Scientist: The target is a YgiT-type zinc finger domain protein from Oscillospiraceae: MGCFFCKGTLKNSFTNHVVNLQNCIIIIKNVPCEECTQCGETFYSDDVAEQLEEIVNKFKKMVRDVAIFDYANMVA

The starting binder is a nanobody: QVQLVESGGGLAQAGGSLRLSCAASGRTFDLDYMAWFRQPPGKEREFVAAGNWAKDRTYYADSVKGRFTISRDNAKNTVYLQMNSLKPEDTAVYYCAAAGPIIRPSDGRFDYWGQGTQVTVSS

Predicted starting complex, target first:
């Protein structure tokens, strides 16, 4: 399936996901994604999106400023 | 709970301008990915414009390129759609949409939707 915005070809890639919460910033590194080769937008599979939500929900009350996680370490 | 409220719709003459606003509230995270959709009478909802504010990128449907501009205020609470050179074909209910902290796969799904605001363009 092509890119929703520009119809470009998607490739498998990795990205760093940043969540800005009111009280903290959570960074999840090396997240598997599909990246548009034309416009550069990134998209997640449903499984990856669900895992990212779980990570953010688990740590959002524990992090006061900034936390950085590696995706692979959080899903093993 | 995220709530999106559109305003600024109404009646316009062809060639005129309107600016739609979408106010976001009830969130515990930044809404970095927001969009406008519209549903013309008797047609399916269609994409109009989107902003990825984390990457400073904007996207437009071909039918509105050069006429519409999506933007966001400095407080990150309100998204705008500036609609210039309006045509009768722009008549639709306009919906504001936002992704949660994670963008879904390339099918363009959005997590939060407003109730819509009517825009009517007469000739």
């Amino acid at each position: 399936m092509g890119c929703f915005f520009c119809k470009g070809t998607l490739k498998n890639s990795f990205t760093n996901h940043v969540v800005n919460l009111q009280n903290c910033i959570i960074i999840i590194k090396n997240v598997p994604c599909e990246e548009c080769t034309q416009c550069g937008e990134t998209f997640y599979s449903d499984d990856v999106a669900e895992q990212l939500e779980e990570i953010v929900n688990k740590f959002k009350k524990m992090v006061r400023d900034v936390a950085i996680f590696d995706y692979a370490n959080m899903v093993a | 709970q995220v709530q999106l409220v559109e305003s600024g719709g109404g009646l316009a003459q062809a060639g005129g301008s309107l600016r739609l606003s979408c106010a976001a509230s009830g969130r515990t995270f930044d809404l970095d990915y927001m969009a406008w959709f519209r549903q013309p009478p008797g047609k399916e909802r269609e994409f109009v414009a989107a902003g990825n504010w984390a990457k400073d990128r904007t996207y437009y449907a071909d039918s509105v390129k050069g006429r519409f501009t999506i933007s966001r205020d400095n407080a990150k609470n309100t998204v705008y759609l500036q609609m210039n050179s309006l045509k009768p074909e722009d008549t639709a209910v306009y919906y504001c949409a936002a992704a949660g902290p994670i963008i879904r796969p390339s099918d363009g799904r959005f997590d939060y939707w407003g109730q819509g605001t009517q825009v009517t363009v007469s000739s």

How does it sit?

Colleague: Structures and outcomes here are all computed, with effects drawn from comparing predicted interfaces, and nothing is measured. Numbering is sequential along each chain. The binder's framework Phe47 covers target Phe4 and Phe5, and CDR2 hydrogen-bonds to target Glu41. CDR1 pairs its backbone with target Asn20 and Gln22, while Ile102 in CDR3 rests against the target's helix at Ala49, Leu52 and Glu53.

Scientist: In the first round, does A54K+K55E+Y59F+I103L bind more tightly than this starting template?

Colleague: Yes, it is predicted to, and becomes the template. In CDR2, Lys54 gains a hydrogen bond to the target's Val18 backbone. Phe59 gives up tyrosine's bond to target Glu41 but still packs there and on Phe5 and Cys39. Neither Glu55 nor Leu103 makes steady contact. Lysine's reach may help, though no change is isolated.

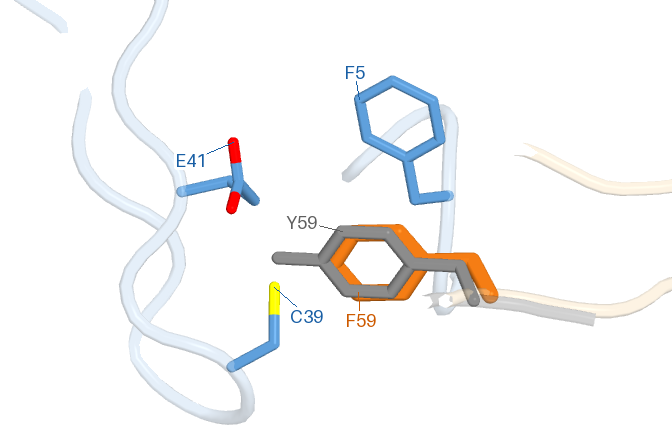
Y59F beside target Phe5, Cys39 and Glu41, with the old side chain gray, the new orange and target residues blue. Throughout, dashed lines are the polar contacts of just the one model drawn; some don't hold up in repeat predictions, and the text doesn't count them.

Scientist: Is D30R+R104S+S106N+F110V better, worse or equivalent?

Colleague: A far worse binder by prediction, with no reliable placement. In the template, Asp30 pairs with target Asn20, Arg104 lies along target Thr42 to Tyr44, and Phe110 covers target Phe5. Shrinking those two CDR3 side chains plausibly removes support.

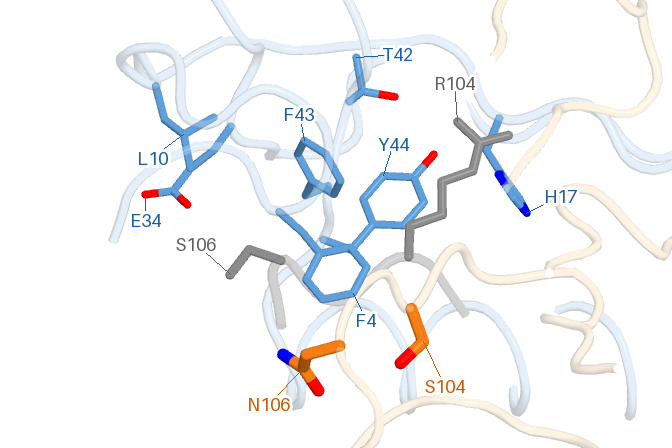
R104S and S106N near target Thr42, Phe43 and Tyr44.

Scientist: Does R27Q+R57K improve binding?

Colleague: No, predicted binding is on a par, so the template stays. Lys57 preserves arginine's salt bridge to target Glu41 and bond to the Cys39 backbone, suggesting either positive side chain serves here. Gln27 in CDR1 loses only a glancing contact.

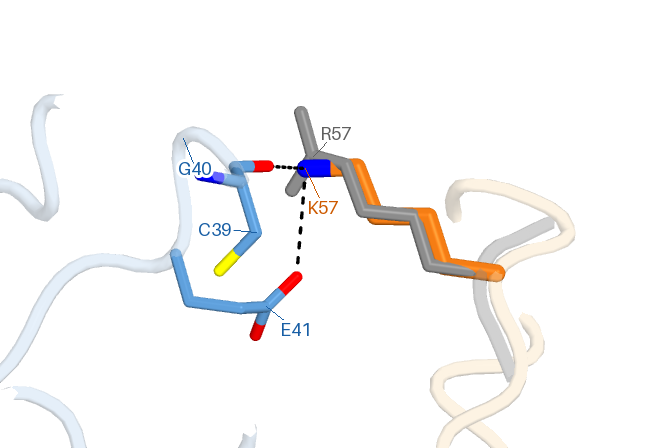
R57K beside target Cys39, Gly40 and Glu41.

Scientist: Is N52R+F59Y+R104Y+S106D likely to be stickier?

Colleague: No, it is expected to be less sticky. Arg52 and Tyr59 form a salt bridge and a hydrogen bond with target Glu41, but Tyr104 leaves arginine's site for target Asp46 and Ala49, and Lys54 loses its backbone bond. More polar links need not mean a better fit.

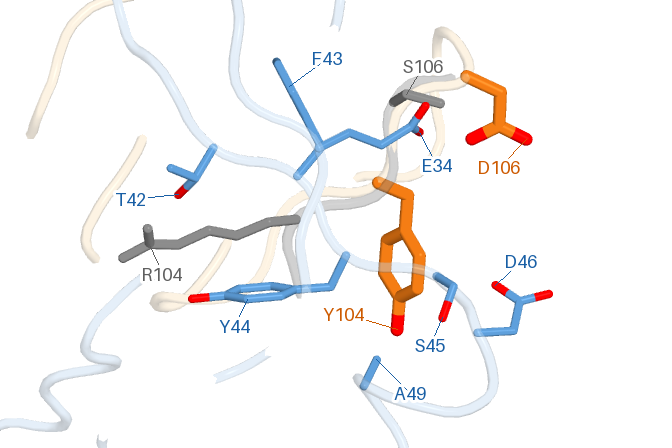
R104Y and S106D near target Phe43, Asp46 and Ala49.

Scientist: Does T28A+Y33K+I102Q+P105L bind more tightly?

Colleague: No, less tightly in the prediction. Lys33 in CDR1 pairs with target Glu41 but lacks tyrosine's packing on Phe5. Polar Gln102 only brushes the helix that isoleucine packed against. Leu105 reaches target Phe5, apparently without making up the difference.

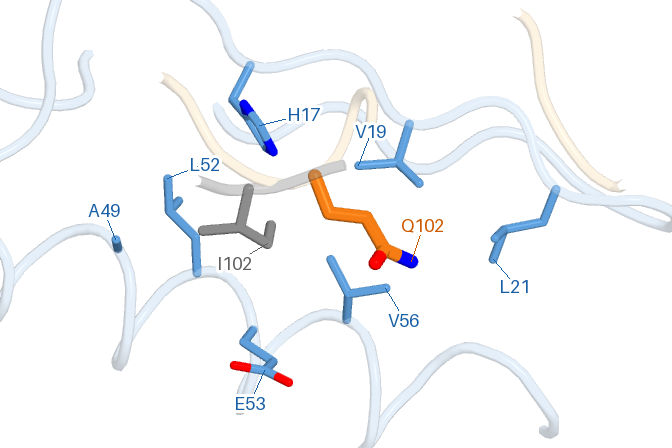
I102Q near target Ala49, Leu52 and Glu53.

Scientist: How does E55K+S106D+D107W rate?

Colleague: Equivalent, as modelled, so it is not kept. Trp107 in CDR3 packs on target Phe4, which aspartate only grazed, while Asp106 loses serine's contact with target Phe43. These may cancel. Position 55 makes no steady contact with either charge.

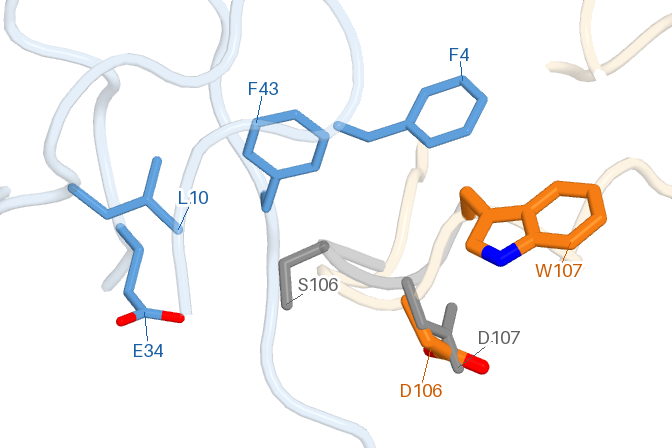
S106D and D107W near target Phe4 and Phe43.

Scientist: Does binding improve with R57P+F59Y+P101S+S106H?

Colleague: No, predicted binding declines sharply, and the binder has no dependable pose. Proline cannot supply Arg57's charge or hydrogen bond, and serine replaces the ring of Pro101 that sat on target Val19. Either could matter.

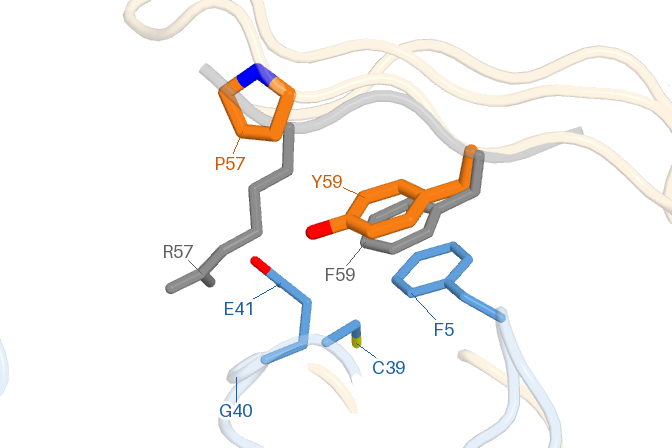
F59Y and R57P near target Phe5, Cys39 and Glu41.

Scientist: Would R104N+G108P be stickier?

Colleague: No, less sticky by prediction. Asn104 hydrogen-bonds to target Asp46 but gives up arginine's packing along Thr42 to Tyr44. Pro108 gains contact with target Phe4, though it may constrain CDR3 where glycine allowed flexibility.

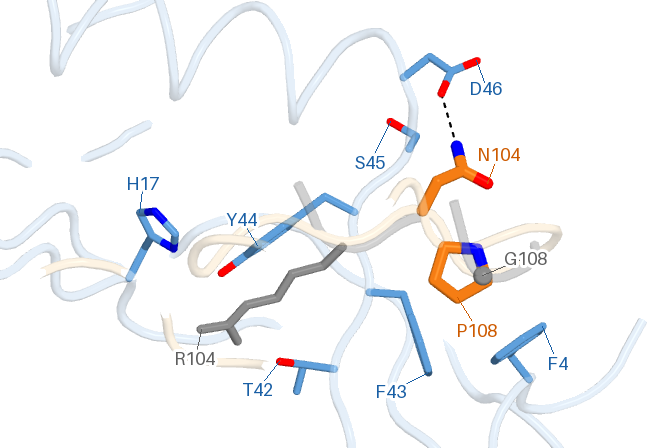
R104N and G108P near target Phe4, Phe43 and Asp46.

Scientist: Does I102F+R104Y+P105S+D107S hold the target more tightly?

Colleague: No, the computed hold is weaker. Phe102 extends to target His17 and Val56, and Ser105 pairs with the target's Tyr44 backbone. But Tyr104 packs only on target Ala49, and Lys54's bond disappears. Larger rings may unsettle the surrounding fit.

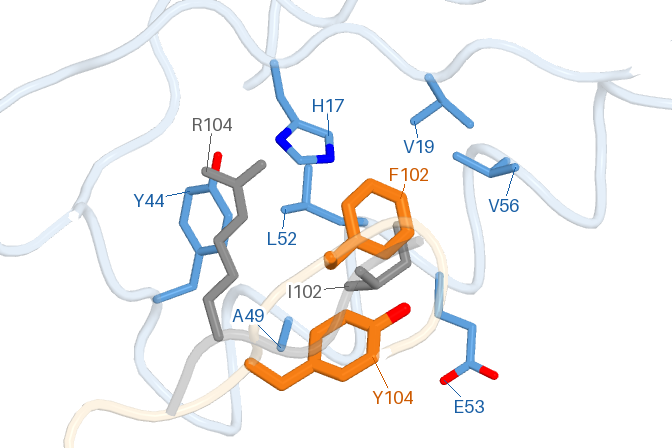
I102F and R104Y near target His17, Ala49 and Leu52.

Scientist: Is R27Q+R57K+D107W better, worse or equivalent?

Colleague: Predicted to be equivalent, leaving the template unchanged. Lys57 again preserves arginine's polar links, and Trp107 covers target Phe4. Losing Lys54's bond and Pro101's packing on target Val19 may offset that gain.

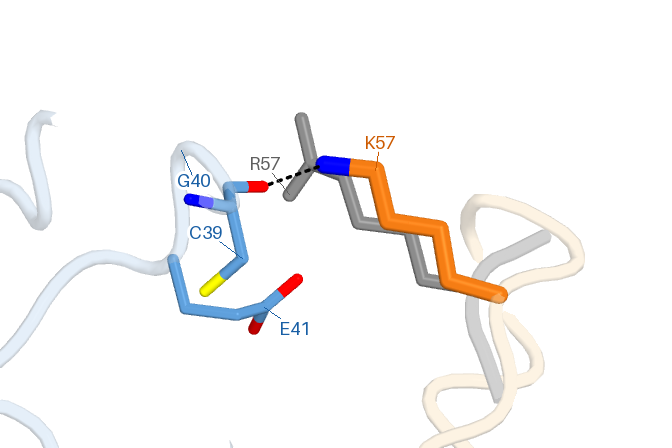
R57K next to target Cys39, Gly40 and Glu41.

Scientist: Does D30T+G108S improve on the template?

Colleague: No, modelled binding declines. Thr30 loses the backbone pairing with target Asn20, and Lys54's bond goes too, although Ser108 packs on target Phe4. The grip on that strand of the target seems to loosen.

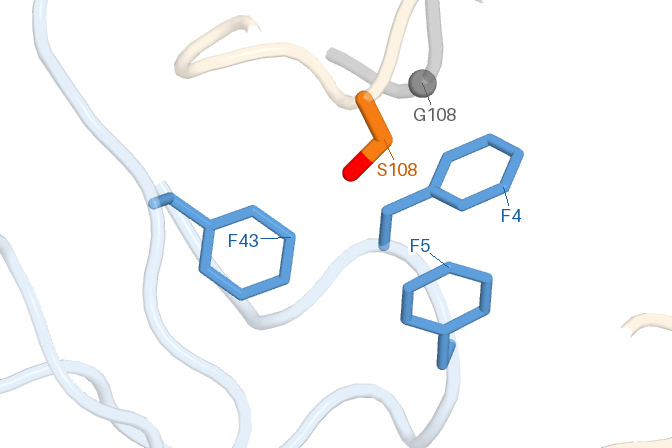
G108S near target Phe4, Phe5 and Phe43.

Scientist: Is D107W+G108H likely to be stickier?

Colleague: Yes, predicted stickier, and it becomes the template. Trp107 and Phe110 both pack on target Phe4, Leu103 pairs with the target's Tyr44 backbone, and Arg104 forms a salt bridge with target Glu53. His108 has no steady contact. Since Trp107 brought no net gain in earlier combinations, histidine may help by shaping the loop.

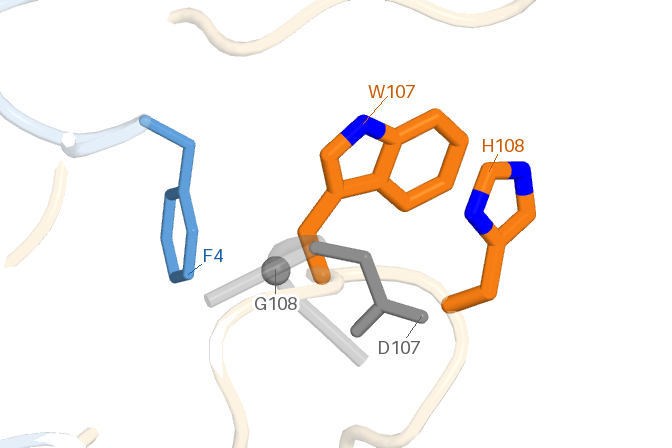
D107W and G108H beside target Phe4.

Scientist: Does F29S+R104W+P105V+F110Y bind more tightly?

Colleague: No, far less tightly by prediction, with no trustworthy pose. In this template, Phe29 packs on target Leu21 and Gln22, and Arg104 bridges target Asp46 and Glu53. Serine lacks the bulk for the first job and tryptophan the charge for the second, which may explain it.

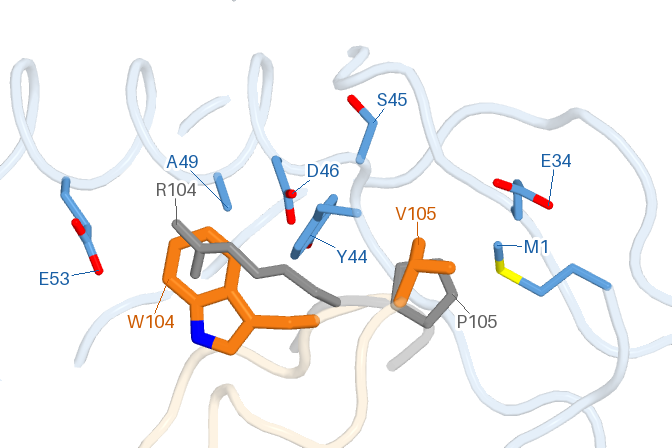
R104W and P105V near target Asp46, Ala49 and Glu53.

Scientist: What is the verdict on R27Q+E55K+S106D?

Colleague: A better binder as computed, and the new template. Gln27 removes a positive charge near target Lys60, plausibly easing repulsion, and Pro105 gains packing on target Met1. None of the three new residues makes steady contact, and each appeared in level rounds earlier, so context seems to matter.

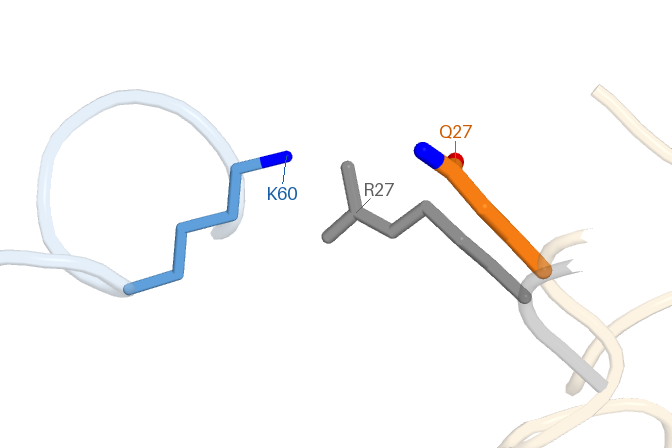
R27Q near target Lys60.

Scientist: Does A50I+R57N+I102L+R104K improve binding?

Colleague: No, predicted binding falls steeply, and no convincing pose emerges. Isoleucine could crowd target Phe5, where Ala50 fits, and Asn57 cannot form a salt bridge with target Glu41. Without a pose, the conservative changes at 102 and 104 cannot be judged.

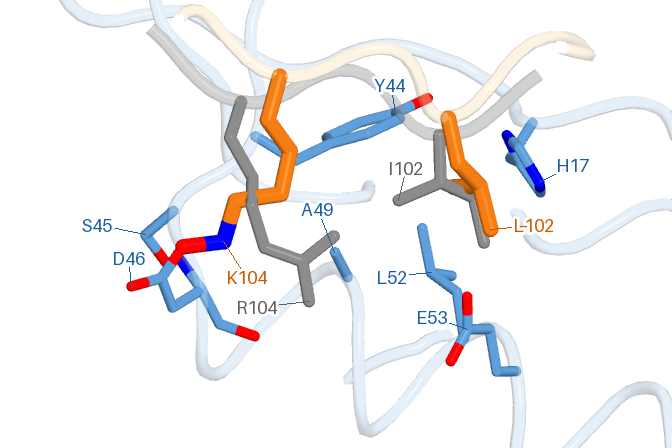
I102L and R104K near target Asp46, Leu52 and Glu53.

Scientist: Would K54Y+F59Y+L103N+R104Y be stickier?

Colleague: No, it is expected to be far less sticky, and the pose shifts. Tyr54 loses the bond to target Val18, Asn103 abandons leucine's packing on target Phe5 and Phe43, and Tyr104 forfeits both salt bridges. Tyr59's bond to target Glu41 apparently cannot compensate.

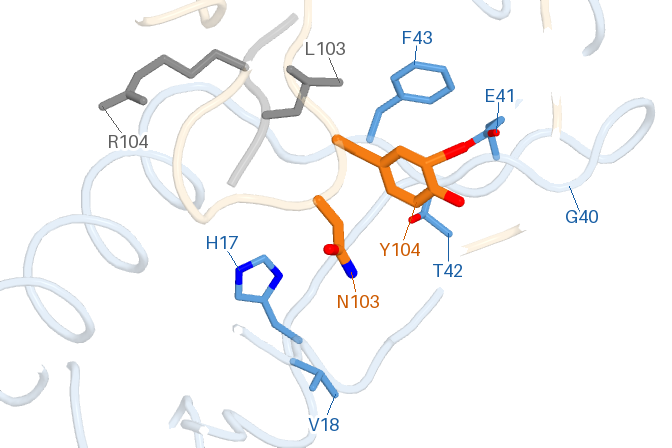
R104Y and L103N near target His17, Thr42 and Phe43, with the old binder laid onto the new pose.

Scientist: Does I102V+W107S bind more tightly?

Colleague: No, the prediction is much weaker. Val102 keeps isoleucine's partners on the helix, but Ser107 loses target Phe4, and Phe29 comes off target Leu21 and Gln22. Losing aromatic packing is a plausible cause, though the smaller valine may contribute.

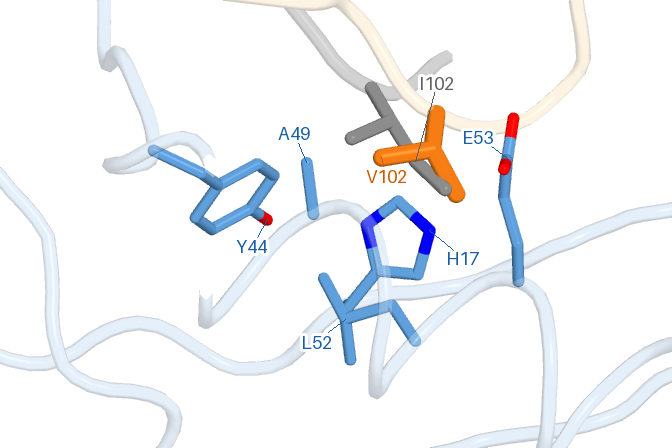
I102V near target Ala49, Leu52 and Glu53.

Scientist: Is N52T+R57K+L103F better, worse or equivalent?

Colleague: Far worse, as modelled. Phe103 retains leucine's contacts, but Thr52 loses the hydrogen bond to target Glu41, and this time Lys57 makes no salt bridge to it. Lysine was tolerated earlier, so the combined loss around that glutamate may be responsible.

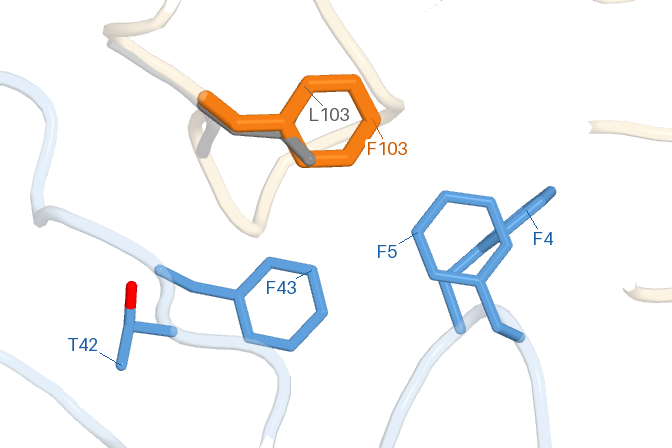
L103F beside target Phe5 and Phe43.

Scientist: Does F29W+D30Y+I102L+R104S improve binding?

Colleague: No, computed binding declines greatly. Trp29 and Leu102 keep their predecessors' partners, and Tyr30 merely skims the target. The clearest loss is at 104, where short, neutral serine cannot bridge target Asp46 and Glu53.

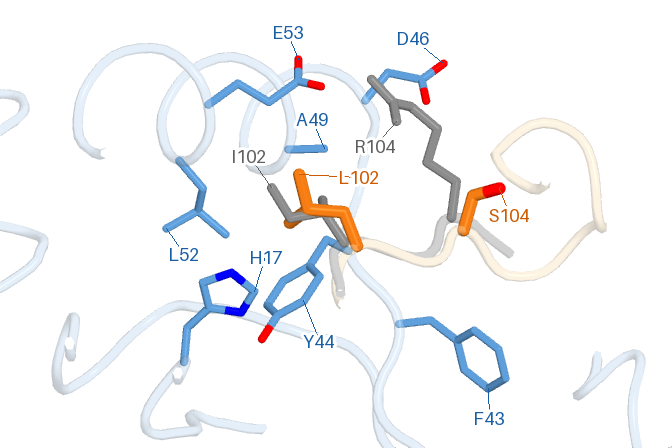
I102L and R104S near target Asp46, Ala49 and Glu53.

Scientist: Which design comes out best overall?

Colleague: The template carrying R27Q+A54K+Y59F+I103L+S106D+D107W+G108H, with position 55 back to lysine: QVQLVESGGGLAQAGGSLRLSCAASGQTFDLDYMAWFRQPPGKEREFVAAGNWKKDRTFYADSVKGRFTISRDNAKNTVYLQMNSLKPEDTAVYYCAAAGPILRPDWHRFDYWGQGTQVTVSS

Its modelled interface is confident, and it is predicted to bind far better than the start.

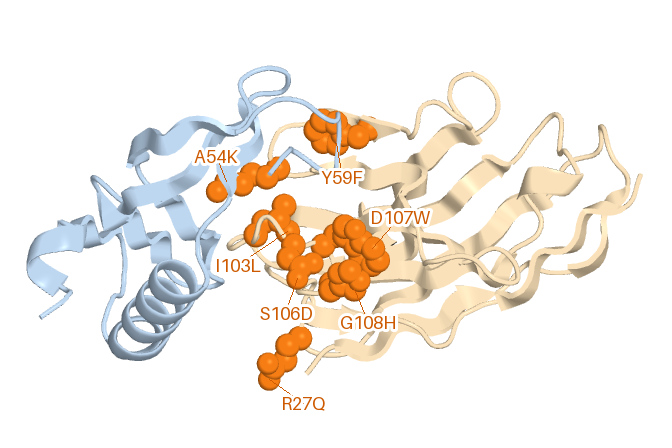
The whole final complex, with the target pale blue, the binder pale orange and side chains that differ from the start as orange spheres.

Scientist: What does this target want from a binder?

Colleague: The predictions favor hydrophobic cover for target Phe4, Phe5 and Phe43, supplied by binder Phe47, small Ala50, Phe59, Leu103, Trp107 and Phe110. Target Glu41 suits hydrogen-bond donors at binder 33 and 52, with a positive side chain at 57. The target's helix favors isoleucine at 102 and arginine at 104, between its Asp46 and Glu53. Binder Phe29 on target Leu21, and Lys54 reaching the target's Val18 backbone, complete the grip.

They argue against replacing Ile102 or Arg104, which fared worse every time, although always alongside other changes. They also caution against stripping partners from target Glu41, shrinking the aromatic contacts, or placing positive charge near target Lys60.